Interviewer: The target is a DUF177 domain-containing protein from an Actinomycetes bacterium: MSLTIPVKELIQNPGTMKELTLSHELEYPLGTEIIAVPKGRELSLAVRLESVHEGILVTVSGDALADSECSRCLEPMQEDVEIELQELFHYRPEQEDDFVIVQDRVDLEQALIDAVVPNLPLKPLCSEDCPGLCADCGERTDVGTHNHEKPIDPRFGALRDFGS

The starting minibinder is: RRRRRRRRRIRRIRRRFRRLFYQLMQKPQPRLSQLLRQFRKQGDYKAYQEYQRILDIIYYFQNFYKAFERWFRRELSR

Designer: All structures and outcomes here are computed predictions, plausible but unverified by measurement.

Interviewer: If the starting binder acquires Arg15Ile, which way would binding move?

Designer: Downward, the prediction says. Arg15, on the binder's first helix, forms salt bridges with the target's Glu87, Asp97 and Asp98, hydrogen-bonds to the Asp97 backbone and rests against Phe99. Isoleucine only touches target Asp114. A short, uncharged side chain probably cannot satisfy this acidic patch, so Arg15 stays.

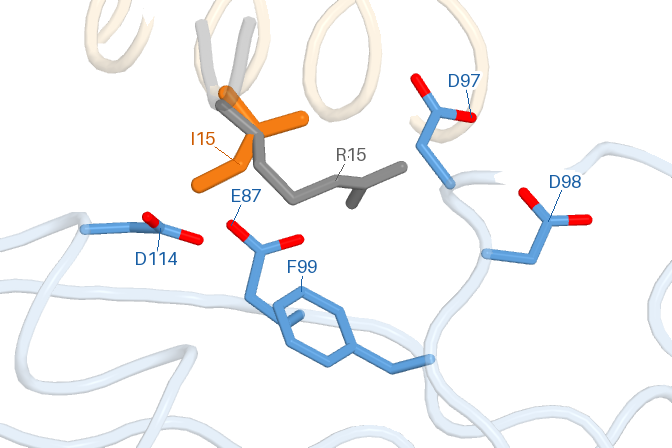
Arg15Ile, with the old side chain in gray, the new one in orange, and target Glu87, Asp97, Asp98, Phe99 and Asp114 in blue. Dashes in these pictures mark polar contacts in a single prediction; the text goes by what most predictions agree on, which may be fewer bonds.

Interviewer: Does binding get worse or better with Arg19Ile, Ser33Thr and Leu36Arg together?

Designer: Far worse, by prediction. All sit on the first helix. Binder position 19 still touches target Asp114 but loses its salt bridge, Thr33 meets target Ile34 as serine did, and Arg36 gains a hydrogen bond to the target's Ser71 backbone. Binder Arg15 also trades its bridges to target Glu87 and Asp97 for Asp114. This variant alone cannot assign blame, and it is dropped.

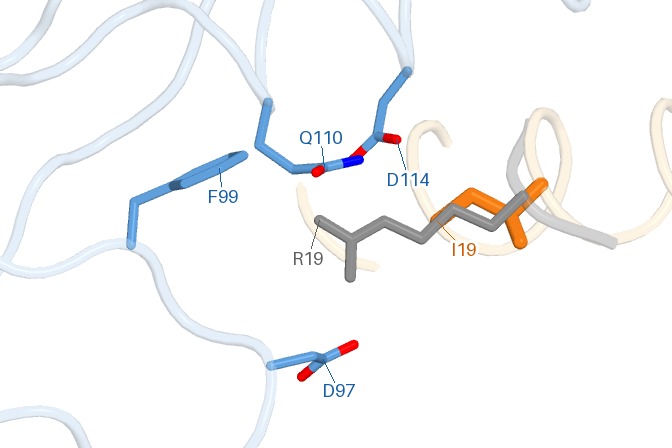
Arg19Ile beside target Asp97, Phe99, Gln110 and Asp114.

Interviewer: Is Gln52Leu predicted to strengthen or weaken binding?

Designer: Neither; predicted binding stays about the same. Gln52, on the binder's second helix, hydrogen-bonds to the target's Ser71 backbone and lies against Arg72. Leucine keeps only the latter contact, but binder Tyr48 and Tyr51 gain hydrogen bonds to the target backbone, which may compensate. The working design keeps glutamine.

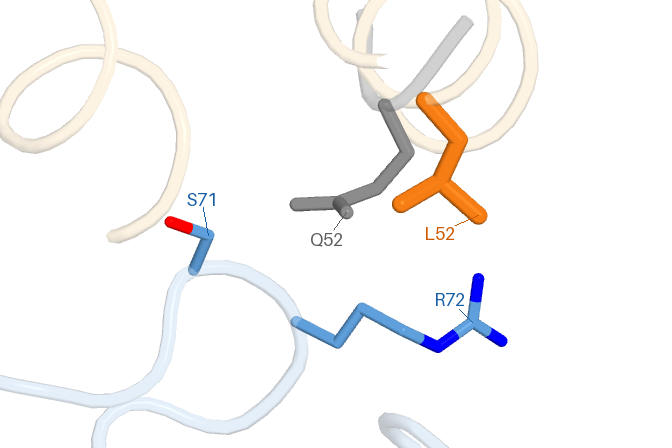
Gln52Leu with target Ser71 and Arg72.

Interviewer: Suppose it acquires Gln52Arg instead. Where would binding go?

Designer: It is expected to fall. The new arginine still touches target Arg72, but the hydrogen bond to target Ser71 is gone and positive charges now sit close together. Repulsion plausibly adds to the cost of the lost bond. The mutation is not kept.

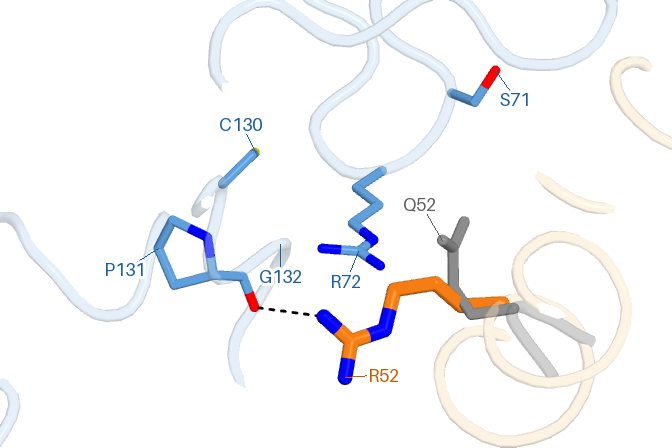
Gln52Arg near target Ser71, Arg72 and Gly132.

Interviewer: Can you tell me whether binding gets worse or better with Arg14Asp?

Designer: Worse, as modelled. Arg14, on the binder's first helix, pairs with target Glu84, whereas aspartate makes no stable contact. It is shorter and shares the glutamate's charge, which may explain the decline. Nearby, binder Arg18 also loses its hydrogen bond to the Glu84 backbone. Arg14 stays.

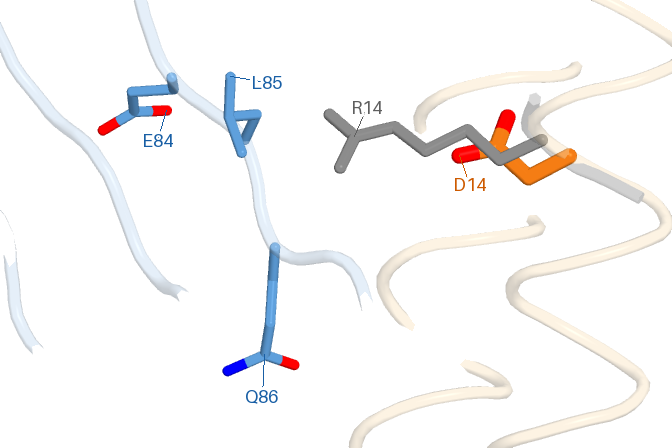
Arg14Asp with target Glu84, Leu85 and Gln86.

Interviewer: Is the variant with Phe21Gln, Lys46Gln and Tyr48Ala predicted to strengthen or weaken binding?

Designer: Predicted to weaken it. On the binder's first helix, position 21 keeps target Pro118 but loses Leu122. On the second, alanine gives up Tyr48's hydrogen bond to the target's Arg72 backbone and its packing against Arg72, Leu74 and Leu133. Binder Gln46 gains a backbone-to-backbone bond with target Ala135, which lysine only grazed. Losing the aromatic rings may outweigh that gain, though the effects cannot be separated. None is kept.

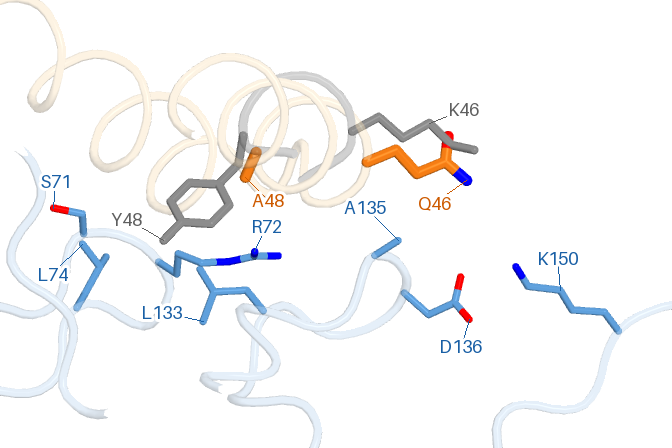
Tyr48Ala and Lys46Gln among target Arg72, Leu74, Leu133 and Ala135.

Interviewer: If the working design takes on Ile58Trp, which direction would binding move?

Designer: Probably nowhere; the prediction stays flat. Ile58, on the binder's second helix, sits against target Leu122, while tryptophan only brushes it. The larger ring seems to add no useful packing, and isoleucine remains.

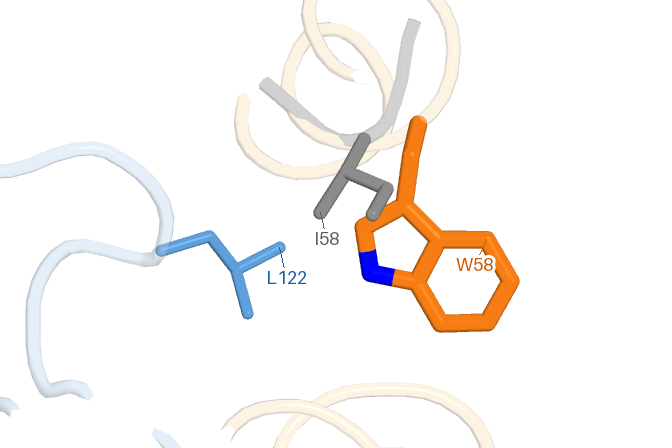
Ile58Trp next to target Leu122.

Interviewer: Does binding get worse or better with Arg15Tyr, Gln49Glu and Arg73Phe?

Designer: Far worse, according to the prediction. Beforehand, binder Arg15 bridges to target Glu87, Asp97 and Asp98. On the binder's second helix, Gln49 bonds to the target's Leu133 backbone, and Arg73 pairs with target Glu82 and Glu84. The variant cannot be placed reliably on the target, so its contacts are unknown. Losing positive charge opposite acidic residues is a plausible cause, and the set is discarded.

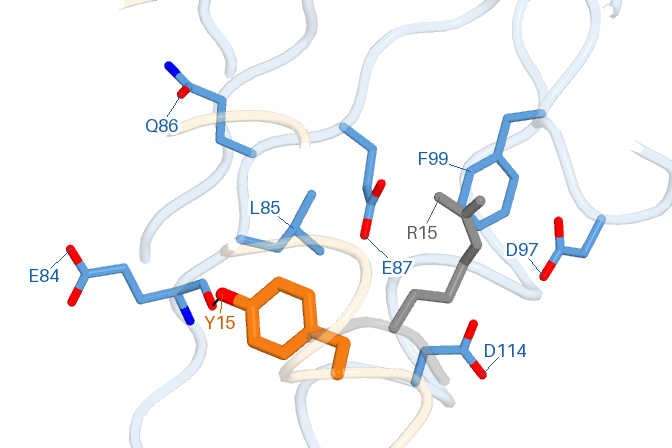
Arg15Tyr with target Glu87, Asp97, Phe99 and Asp114.

Interviewer: Is Arg19His predicted to strengthen or weaken binding?

Designer: Predicted to weaken it. Binder Arg19 lies against target Asp114 and forms a salt bridge with it, while histidine holds no lasting contact. Being shorter and mostly neutral, it probably lacks both the reach and the charge. Arginine is retained.

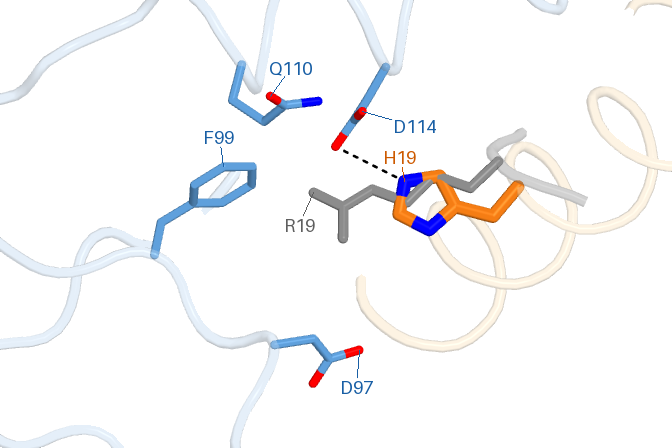
Arg19His near target Asp97, Phe99, Gln110 and Asp114.

Interviewer: With Arg19Ile alone, which way would binding move?

Designer: Downward, in the prediction. Isoleucine touches target Asp114 without a salt bridge, and binder Arg15 again shifts toward that aspartate, leaving target Glu87 and Asp97. This suggests that position 19 needs charge as well as contact, so Arg19 stays. The earlier variant containing this mutation fares worse still, implying a further cost there from Ser33Thr, Leu36Arg or both.

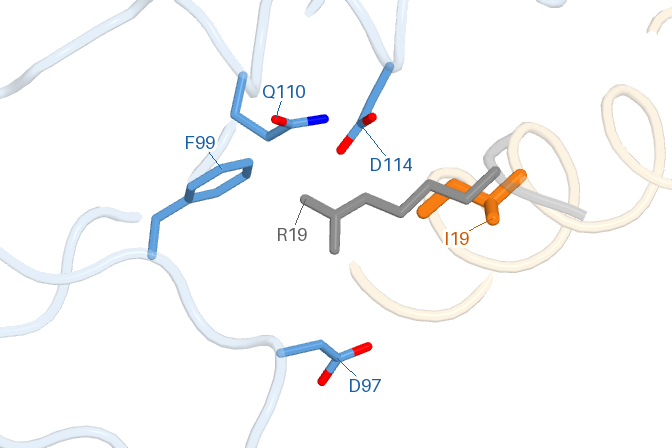
Arg19Ile with target Asp97, Phe99, Gln110 and Asp114.

Interviewer: Can you tell me whether binding gets worse or better with Tyr45Leu?

Designer: Better, as computed. Tyr45, on the binder's second helix, lies along the target from Ala135 to Gly138, while leucine touches only Ala135. However, binder Leu36 now meets target Leu74, and binder Phe39 meets target Leu74 and Leu133. The smaller side chain may let these hydrophobic surfaces settle together, even though binder Gln26 loses hydrogen bonds to the target backbone. Tyr45Leu joins the working design.

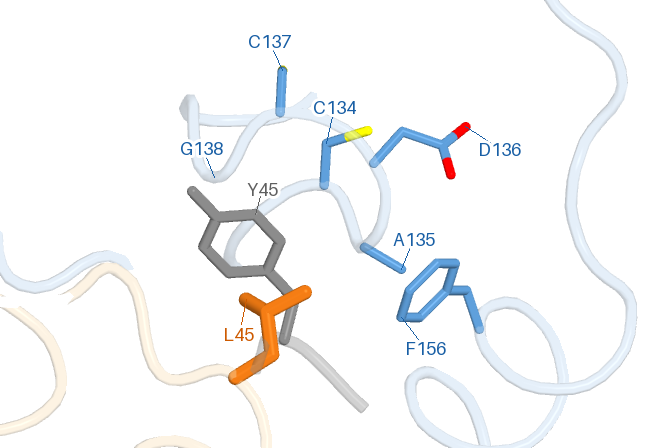
Tyr45Leu beside target Ala135, Asp136, Cys137 and Gly138.

Interviewer: Is adding Gln49His predicted to strengthen or weaken binding?

Designer: Predicted to weaken it. In the working design, binder Gln49 no longer has a stable contact, whereas histidine bonds to the target's Leu133 backbone and touches Ala135. Yet binder Phe39 leaves target Leu74 and Leu133, and binder Arg40 loses its salt bridge to target Glu69. The local gain seems to cost more elsewhere, so glutamine stays.

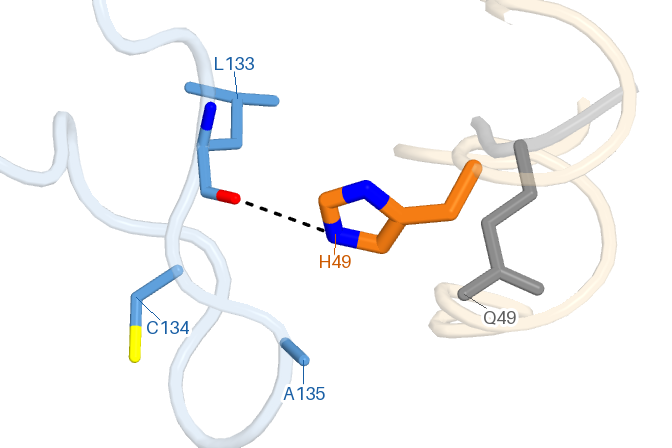
Gln49His, with the old binder laid onto the new pose, near target Leu133, Cys134 and Ala135.

Interviewer: If the working design acquires Gln52Met, where would binding go?

Designer: It is expected to drop. Methionine keeps the contact with target Arg72, but its side chain cannot donate a hydrogen bond to the target's Ser71 backbone. Unlike leucine earlier, it brings no new contacts elsewhere, which may explain the difference, although the working design has also changed. Gln52 remains.

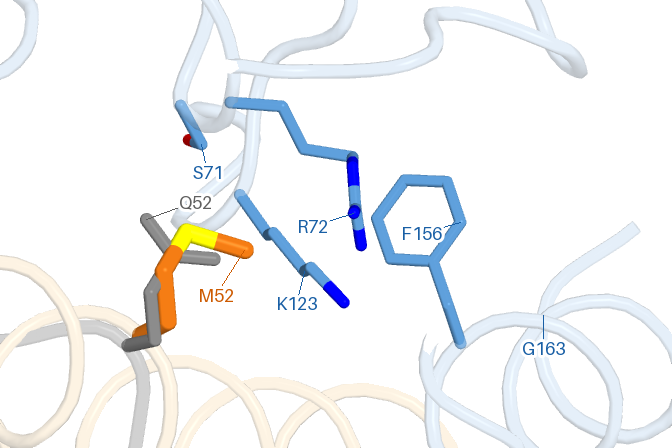
Gln52Met with target Ser71, Arg72 and Lys123.

Interviewer: Does binding get worse or better with Arg18Gln, Met25Leu and Gln29Met?

Designer: Better, by prediction. All lie on the binder's first helix. Position 18 gives up a hydrogen bond to the target's Glu84 backbone and contacts with Ala115 and Pro118, resting against Asp114 instead. Leu25 keeps methionine's contact with target Leu122. Met29 spans target Thr32, Glu33 and Ile34, where glutamine reached only Thr32. Broader packing there may help, but no single mutation can take the credit. All are carried forward.

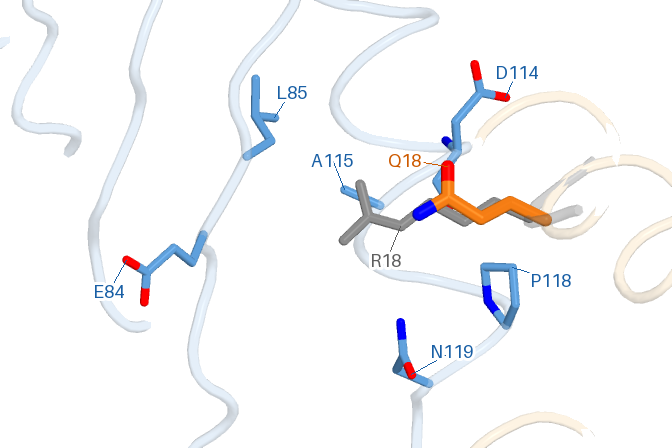
Arg18Gln among target Glu84, Asp114, Ala115 and Pro118.

Interviewer: Is Asp56Glu predicted to strengthen or weaken binding?

Designer: Neither; predicted binding is about level. Either acid at this position on the binder's second helix forms a salt bridge with target Lys123. The longer glutamate also lies against the lysine, while binder Gln52 loses its bond to target Ser71. These changes may cancel, and Asp56 stays.

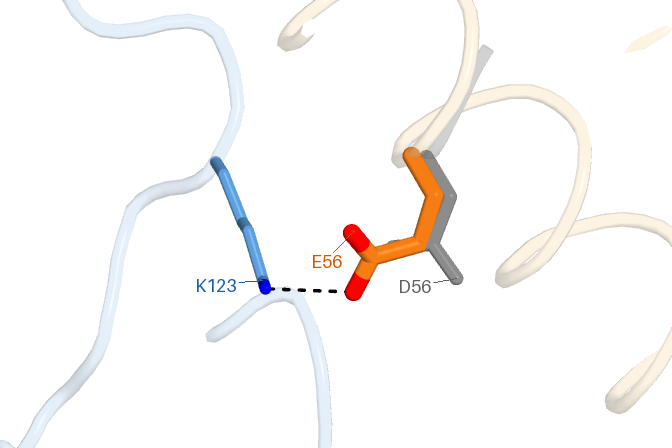
Asp56Glu beside target Lys123.

Interviewer: Suppose the working design acquires Arg15Tyr, Arg16Phe and Met29Gln. Which way would binding move?

Designer: Sharply downward, the prediction says. The variant removes binder Arg15, which bridges to target Glu87 and Asp98, and binder Arg16, which pairs with target Asp97. It also reverts the methionine covering target Thr32 through Ile34. No trustworthy bound arrangement emerges, so new contacts cannot be described. Lost charge pairing would fit the other Arg15 variants, but it is not isolated here. None is kept.

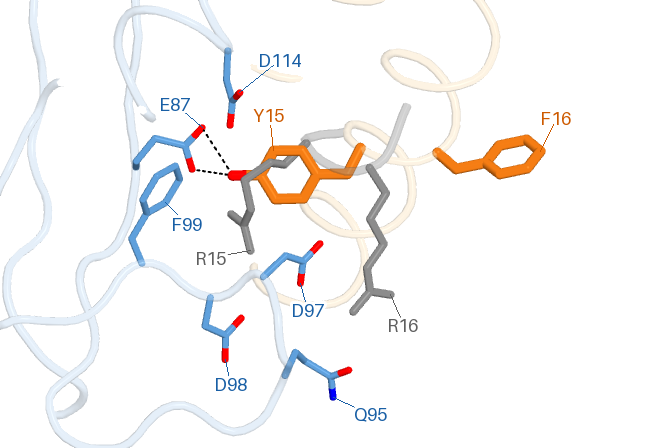
Arg15Tyr and Arg16Phe with target Glu87, Gln95, Asp97 and Asp98.

Interviewer: Which design comes out best overall?

Designer: The one carrying Arg18Gln, Met25Leu, Gln29Met and Tyr45Leu, which has a confidently modelled interface and is predicted to bind far better than the start: RRRRRRRRRIRRIRRRFQRLFYQLLQKPMPRLSQLLRQFRKQGDLKAYQEYQRILDIIYYFQNFYKAFERWFRRELSR

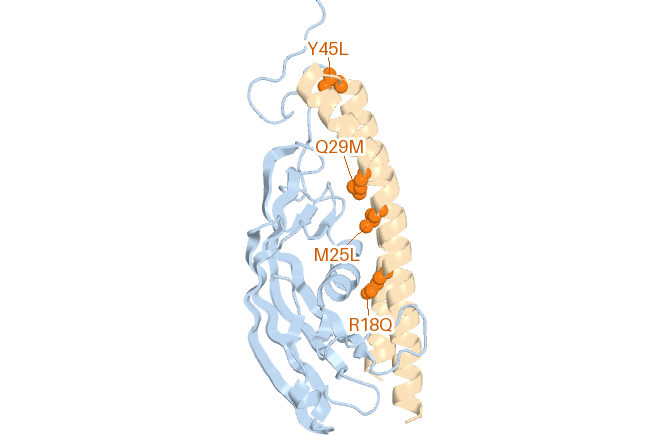
The whole final complex, with the target in pale blue, the binder in pale orange and the side chains that differ from the start as orange spheres.

Interviewer: What does this target want from a binder?

Designer: The predictions favor long, positive side chains on the first helix, facing the target's acidic surface. The clearest cases are binder Arg15, at target Glu87, Asp97 and Asp98, and binder Arg19, at target Asp114. Binder Arg8, Arg12 and Arg16 also form salt bridges, though none is changed alone. Not every arginine is needed, since the best design has glutamine at position 18.

They also favor hydrophobic packing further along. Binder Phe21, Leu25 and Ile58 gather around target Leu122, binder Met29 covers target Ile34, and binder Leu36, Phe39 and Tyr48 meet the patch formed by target Leu74 and Leu133. Leucine is preferred to tyrosine at binder position 45. Among polar contacts, binder Gln52 suits the target's Ser71 backbone, and either acid at position 56 suits target Lys123.

The predictions argue against removing the charge at binder position 15 or 19, putting aspartate at 14, placing arginine or methionine at 52, or using histidine at 49. They also suggest caution about stripping the aromatic rings from 21 and 48 together. Extra bulk at 58 brings no predicted gain, and any new contact has to be weighed against what the rest of the interface loses.